# Tuning a nanobody against a PilZ domain

The surface this nanobody covers is a stretch of β-strands and neighbouring loops on a PilZ domain-containing protein from Parasphingorhabdus. It mixes hydrophobic side chains with acidic and basic ones.

Target: MMQRQFKRGDHRVSTRSGVEILSEVREPGFGRVEAMIIDLSLTGFRMRCMTRLSGEKHIFMTLPSFAAIESRICWIESDYYGCEFVHGLHPAVFDHIVSRYPTLKVTGG

Starting nanobody: QVQLQESGGGLVQAGGSLRVSCAASGRALSTYTVAWFRQAPGKEREFLAAMAWSGRTHYGDSVRGRFTISRDYAKNSVDLQLDGLRPEDTAVYYCAAHSRTYIALYAELYAYWGQGTQVTVSS

Structure prediction before any mutation:
Amino acid sequence: MMQRQFKRGDHRVSTRSGVEILSEVREPGFGRVEAMIIDLSLTGFRMRCMTRLSGEKHIFMTLPSFAAIESRICWIESDYYGCEFVHGLHPAVFDHIVSRYPTLKVTGG
Amino acid sequence: QVQLQESGGGLVQAGGSLRVSCAASGRALSTYTVAWFRQAPGKEREFLAAMAWSGRTHYGDSVRGRFTISRDYAKNSVDLQLDGLRPEDTAVYYCAAHSRTYIALYAELYAYWGQGTQVTVSS
């Protein structure tokens, strides 16, 4: 869970990369919308989305040239959505994504 | 510690309305993010609506446009107006709260819970 991960304060549990990736998010029944992914880890991501998402169903987040990644919205604050991957990311997939989208800052957690 | 008590459940015919209320004691509910969930027999708890302590609201798709969350500062309560009720809305309705500023969509992220109020919608 995103909240529990942050509350533990252990940066080594999940490496987080600050990014700026324009993506497409699909929420079944509502079509596709654009969102900006602002950070990413093996377990989840945060995004800014100007279109209201309900979070009732899993969402599908698609980065350019990548397959859609099934995710769920854990929390919402203003235009920001904290999300987790339903199945997590394989480390090789995570590495591939971050190599394609150079980070604006490096975070150790 | 905040203590939550739901009220306002009952039996209503399809198409009807009810207002369920979550009253708090011990602390001002205006300093909490408050959510309503429901649980039908044999189903998981379902997020319905929430109000962040800032006043921002969020609704699940199944209830958007039919349910309205509001805060009553004088009564120290957060209410959910249930309109256009259907038999599938039959459930125990739960109030939940946490002290963080964000709206959590998972029930497990809420620290305080009421005991629930039964809403039954007949066809």

Every structure and every effect on binding described here comes from computation, and none has been measured. Numbering runs sequentially along each chain, without an antibody numbering scheme. Each step makes substitutions in the running best, initially the starting nanobody, and is compared with it.

## Step 1. What does Y102F do in CDR3?

Prediction: The design ranks about the same. Phe102 lies against the target's Trp75 and Glu77 just as Tyr102 does, suggesting that the hydroxyl adds little. Elsewhere, the binder's Asp61 loses touch with target Phe30. The running best keeps Tyr102.

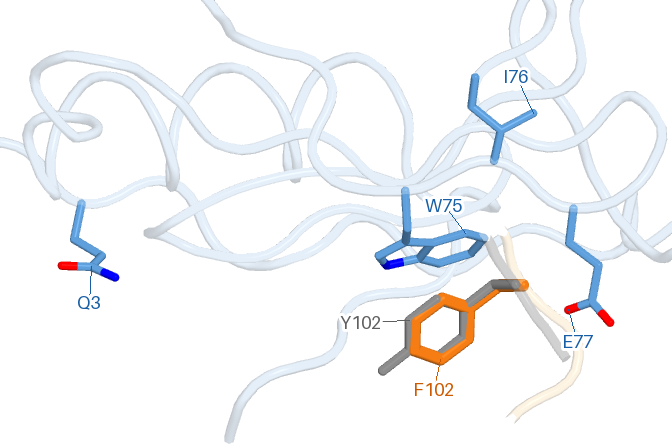
Y102F beside target Trp75, Ile76 and Glu77, with the old side chain gray, the new one orange and target residues blue. These views use one predicted model apiece and draw its polar contacts as dashes; the text goes by what most predictions agree on, which may be fewer bonds.

## Step 2. How do H58D, Y106R and L109E fare together?

Prediction: The variant ranks worse and is dropped. In CDR2, His58 hydrogen-bonds to the backbone of target Leu53 and Ser54 and rests against Ser54 and Ile76. In CDR3, Tyr106 hydrogen-bonds to target Arg72 and lies against it and Cys74, which Leu109 only grazes. With charges at all three positions, the model finds no reliable placement, and no single substitution can be blamed.

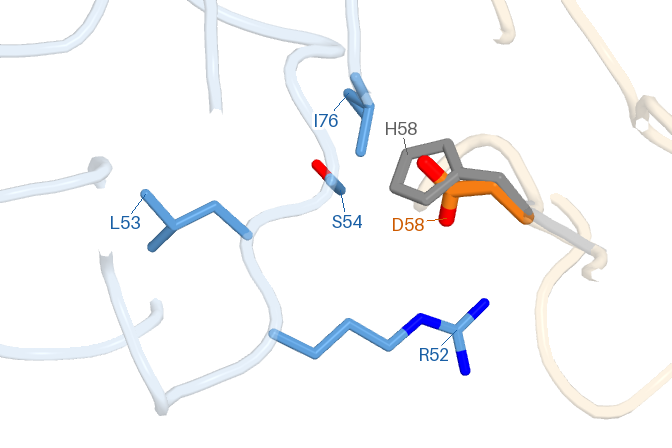
H58D near target Arg52, Leu53, Ser54 and Ile76, with the variant laid onto the earlier design's pose.

## Step 3. What follows from L109I in CDR3?

Prediction: The modelled interaction gets weaker, so Leu109 stays. Its faint contact with target Cys74 hardly explains why the isoleucine variant has no trustworthy pose. Branching closer to the backbone may disturb the shape of the loop.

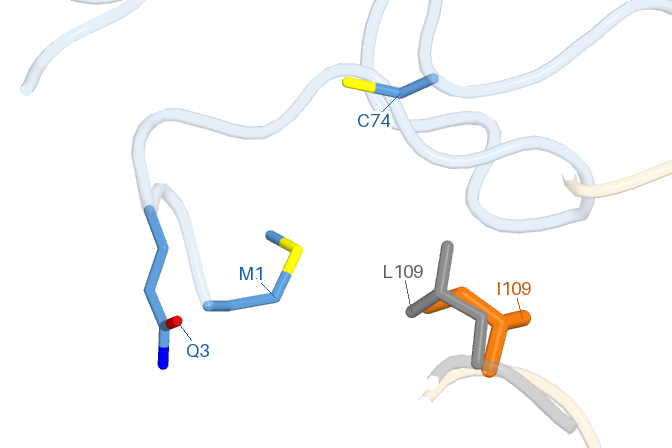
L109I with target Met1, Gln3 and Cys74.

## Step 4. What happens with H58N in CDR2?

Prediction: This design ranks worse, and His58 is kept. Asparagine can also make hydrogen bonds, yet the binding pose becomes uncertain. Histidine's ring may matter because it both reaches the target backbone at Leu53 and Ser54 and offers a flat face to Ile76.

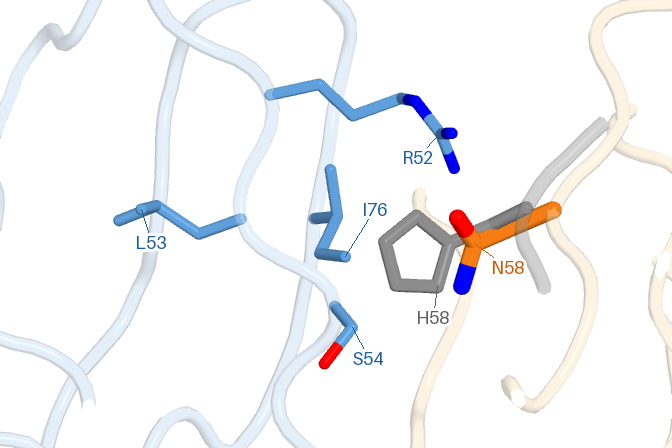
H58N with target Arg52, Leu53, Ser54 and Ile76.

## Step 5. How does CDR3 respond to Y102F, I103T and Y106F?

Prediction: The trio ranks worse and is set aside, with no dependable pose. Y102F alone is neutral, which casts suspicion on the other substitutions or the combination. Phe106 lacks the hydroxyl that can hydrogen-bond to target Arg72, while Thr103 puts a polar side chain where the binder's backbone pairs with target Ile76.

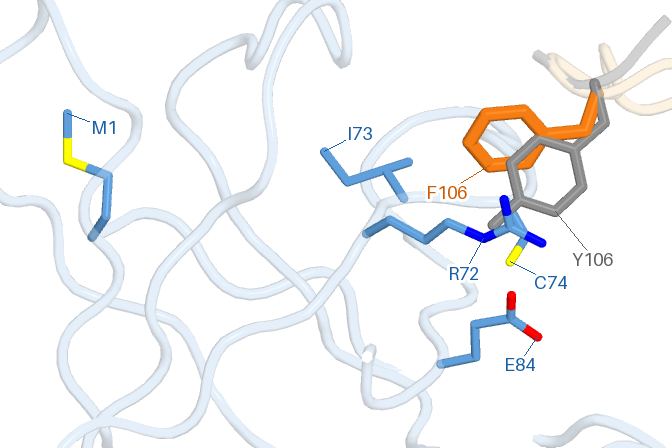
Y106F with target Arg72, Ile73, Cys74 and Glu84.

## Step 6. What is the effect of I103K in CDR3?

Prediction: Lysine weakens the modelled interaction and is not adopted. Ile103 makes a backbone-to-backbone hydrogen bond with target Ile76. Lysine could in principle do the same, so that contact does not explain the uncertain pose. Isoleucine's bulky, branched, nonpolar side chain may help hold this segment in position.

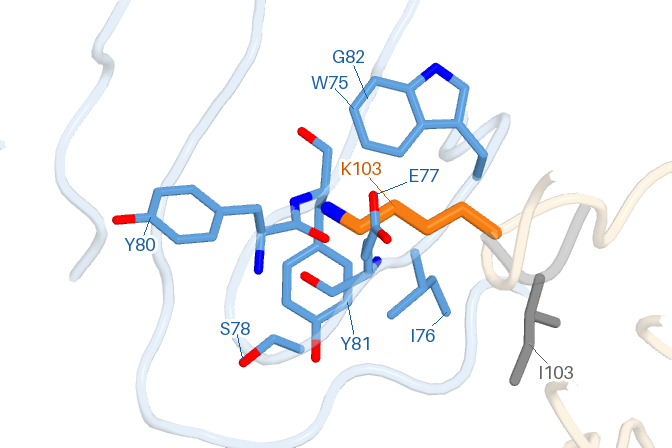
I103K near target Trp75, Ile76 and Glu77, with the variant laid onto the earlier design's pose.

## Step 7. What comes of H58S, I103A and L109D?

Prediction: Together they rank worse, leaving the running best unchanged. The smaller side chains give up the ring that meets target Ser54 and Ile76, the bulk at binder position 103 and the hydrophobic group near target Cys74. The complex cannot be placed reliably, and any of these losses could contribute.

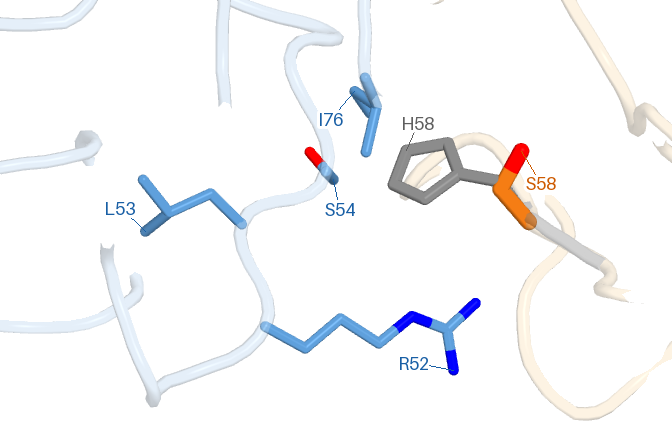
H58S near target Arg52, Leu53, Ser54 and Ile76, with the variant laid onto the earlier design's pose.

## Step 8. Where does Y102H leave the design?

Prediction: The ranking is essentially unchanged, and Tyr102 remains. His102 keeps the contacts with target Trp75 and Glu77, so this CDR3 site seems to accept a smaller, more polar ring. Binder Asp61 loses its contact with target Phe30, and binder Tyr106 its hydrogen bond to target Arg72, at no evident net cost.

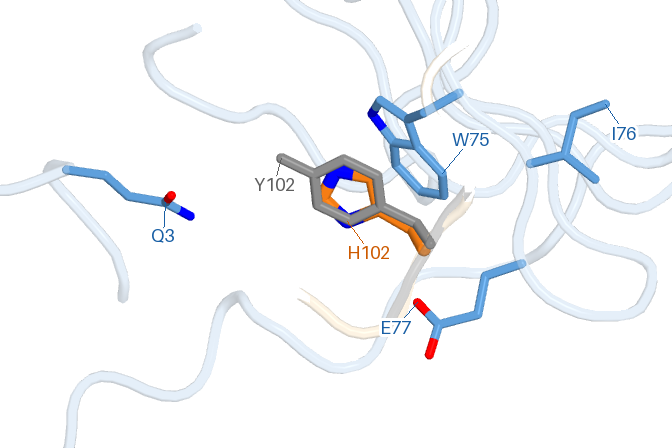
Y102H with target Trp75, Ile76 and Glu77.

## Step 9. What does R56E do in CDR2?

Prediction: The modelled interaction gets stronger, and this becomes the running best. The binder's Arg56 merely rests against target Ser78. Glutamate in its place forms a salt bridge with target Arg52 and a hydrogen bond to the Ser78 backbone. The gain probably comes from giving that nearby target arginine an oppositely charged partner.

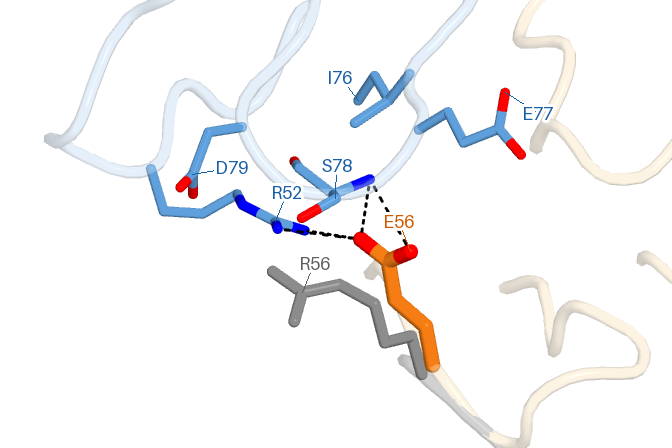
R56E with target Arg52, Glu77, Ser78 and Asp79.

## Step 10. How do T101G, L105K and Y106R act in CDR3?

Prediction: The design ranks far worse and is discarded. Thr101 hydrogen-bonds to target Glu77, which a glycine side chain cannot do. Leu105 nestles among target Gly55, Ile73, Cys74 and Ile76 and pairs its backbone with Cys74. A charge in that largely nonpolar site is a plausible reason why no convincing pose emerges, but the simultaneous changes at binder positions 101 and 106 leave the cause open.

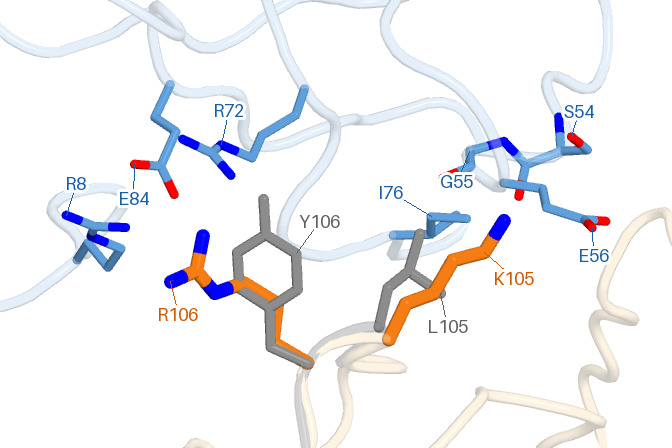
L105K and Y106R near target Gly55, Arg72, Ile76 and Glu84, with the variant laid onto the earlier design's pose.

## Step 11. What about Y106R by itself?

Prediction: It ranks worse, so the running best keeps Tyr106. Arg106 still lies against target Arg72 and Cys74 and gains a salt bridge with Glu84. However, it trades tyrosine's hydrogen bond to Arg72 for a close meeting of positive charges, which may outweigh the gain in this design. Binder Asp61 also stops packing against target Glu56.

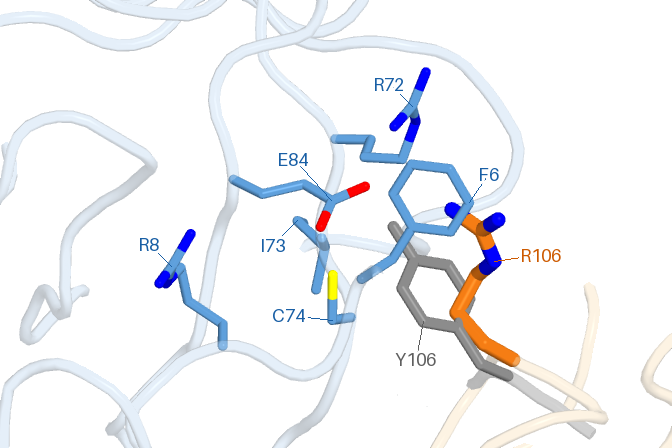
Y106R with target Arg8, Arg72, Cys74 and Glu84.

## Step 12. What results from Y59E, Y106Q and L109K?

Prediction: The modelled interaction gets much weaker, and none is kept. Tyr59 in CDR2 has no lasting target contact. The CDR3 substitutions remove an aromatic ring beside target Arg72 and put a charge near Cys74. With no reliable pose to inspect, their effects cannot be separated.

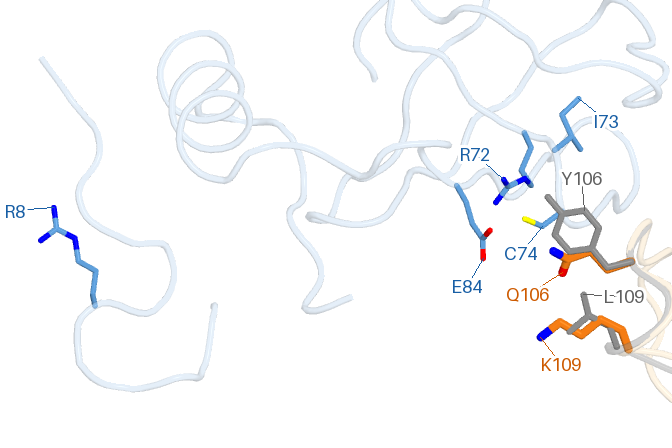
Y106Q and L109K with target Arg72, Ile73, Cys74 and Glu84.

## Step 13. How does the combination Y102R, L105Y and Y106A fare?

Prediction: It ranks far worse and goes no further. The binder loses its ring against target Trp75, gains a bulkier residue at the site formed by target Ile73, Cys74 and Ile76, and gives up most of the side chain facing target Arg72. Any of these could explain why its placement becomes uncertain.

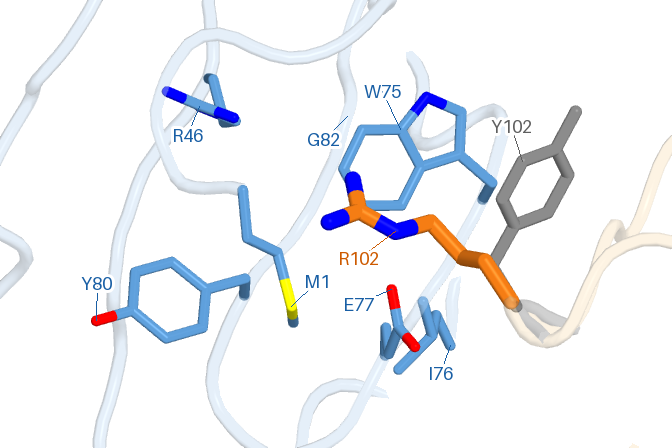
Y102R near target Trp75, Ile76 and Glu77, with the variant laid onto the earlier design's pose.

## Step 14. What do T31D, Y106R and A111D do together?

Prediction: The variant ranks better, and all three enter the running best. Arg106 contacts target Cys74 and sits close to the like charge of Arg72, without tyrosine's hydrogen bond. Binder Leu109 now packs against target Cys74, while binder Asp61 stops packing against target Glu56.

Because Y106R alone ranks worse in the same background, one or both aspartates make the difference. Yet positions 31 in CDR1 and 111 in CDR3 have no persistent target contact before or after. The added negative charge might offset the arginine or shift the loops, but the contacts do not settle this.

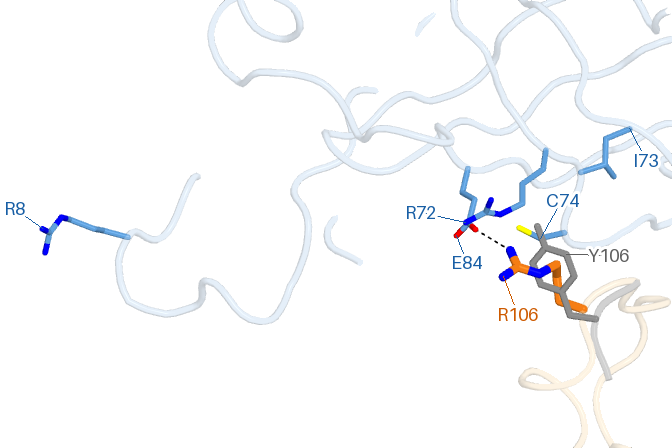
Y106R with target Arg8, Arg72, Cys74 and Glu84.

## Step 15. What is the effect of L105W in CDR3?

Prediction: Tryptophan ranks far worse, so Leu105 stays. Leucine fits among target Gly55, Ile73, Cys74 and Ile76, whereas the variant has no credible pose. Hydrophobicity alone seems insufficient here: the large indole probably crowds the site and may disrupt the backbone pairing with Cys74.

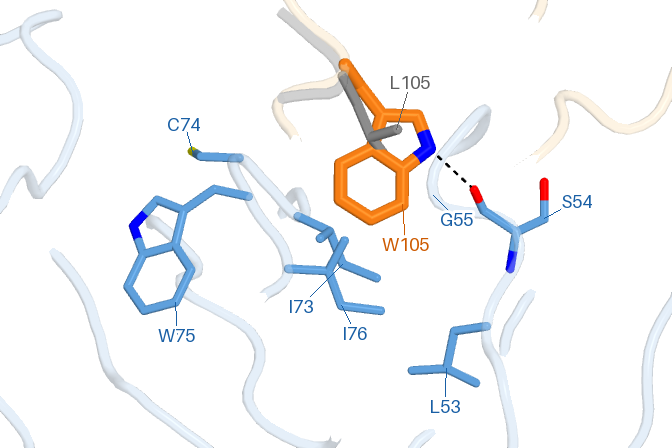
L105W with target Gly55, Ile73, Cys74 and Ile76.

## Step 16. What happens with W53P in CDR2?

Prediction: The design ranks better and becomes the running best. Neither Trp53 nor Pro53 stays in contact with the target, so direct contacts do not explain the gain. Proline restricts the backbone and may steady the loop carrying the binder's Glu56 and His58.

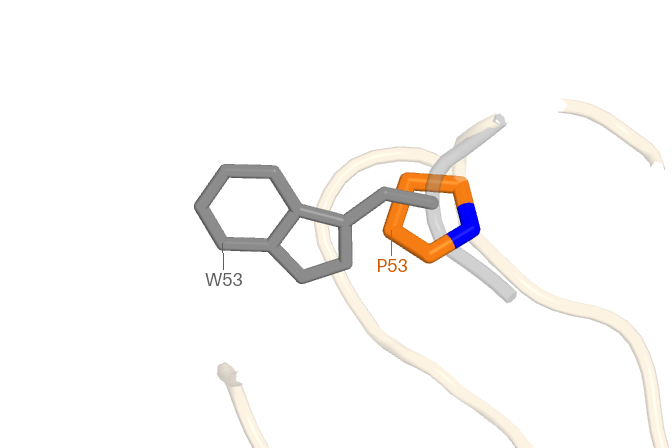
W53P, with no target residue close enough to be drawn.

## Step 17. What does Y102W do in CDR3?

Prediction: The modelled interaction weakens, and Tyr102 is retained. Trp102 meets the same target residues, Trp75 and Glu77, and binder Asp61 regains contact with target Phe30. These contacts do not account for the decline. Since phenylalanine and histidine are tolerated in the starting design, the larger double ring may simply fit less well.

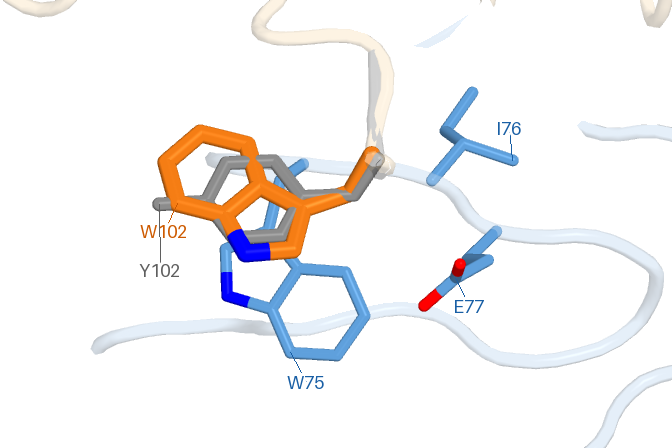
Y102W with target Trp75, Ile76 and Glu77.

## Step 18. What follows from Y59S in CDR2?

Prediction: The design ranks about level, and Tyr59 stays. Neither side chain holds a contact with the target, consistent with the lack of effect. Binder Ser62 gains a hydrogen bond to target Glu56 without a clear benefit.

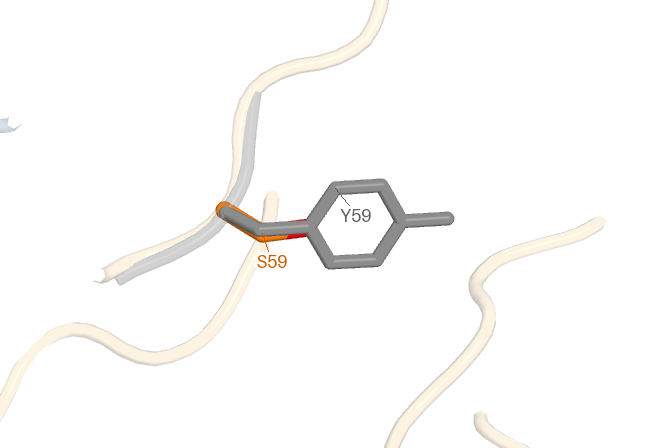
Y59S, with the old binder laid onto the new pose and no target residue close enough to be drawn.

## The final design

The overall best is the design from step 16, carrying T31D, W53P, R56E, Y106R and A111D. It ranks far better than the starting nanobody, although its predicted interface is only moderately confident.

Final nanobody: QVQLQESGGGLVQAGGSLRVSCAASGRALSDYTVAWFRQAPGKEREFLAAMAPSGETHYGDSVRGRFTISRDYAKNSVDLQLDGLRPEDTAVYYCAAHSRTYIALRAELYDYWGQGTQVTVSS

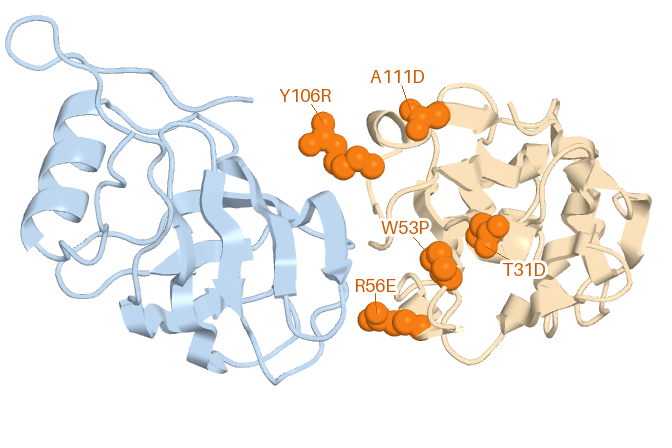
The whole final complex, with the target pale blue, the binder pale orange and side chains that differ from the start as orange spheres.

## What this target wants from a binder

The predictions favor a CDR3 that runs along the target's strand, pairing the backbones of binder Ile103 and Leu105 with target Ile76 and Cys74. They favor a medium-sized hydrophobic side chain at 105, isoleucine at 103, and Leu109 against target Cys74. Binder position 102 suits a single aromatic ring against target Trp75 and Glu77. Thr101 hydrogen-bonds to that glutamate, though it is never varied alone.

In CDR2, they favor glutamate at 56 to pair with target Arg52, and His58, which in the final model hydrogen-bonds to target Arg52 and the Ser54 backbone and rests against Ile76. Framework residues Asp61 and Ser62 add hydrogen bonds to the target loop bearing Ser54 and Glu56.

Binder position 106 depends on context. Arginine forms a salt bridge with target Glu84 in the final model but also sits beside Arg72, and it is favored only in the company of Asp31 and Asp111. Those aspartates and Pro53 show that residues without steady target contacts can change the predicted outcome.

The predictions argue against tryptophan at binder positions 102 and 105, lysine at 103, and even the modest-looking substitutions H58N and L109I.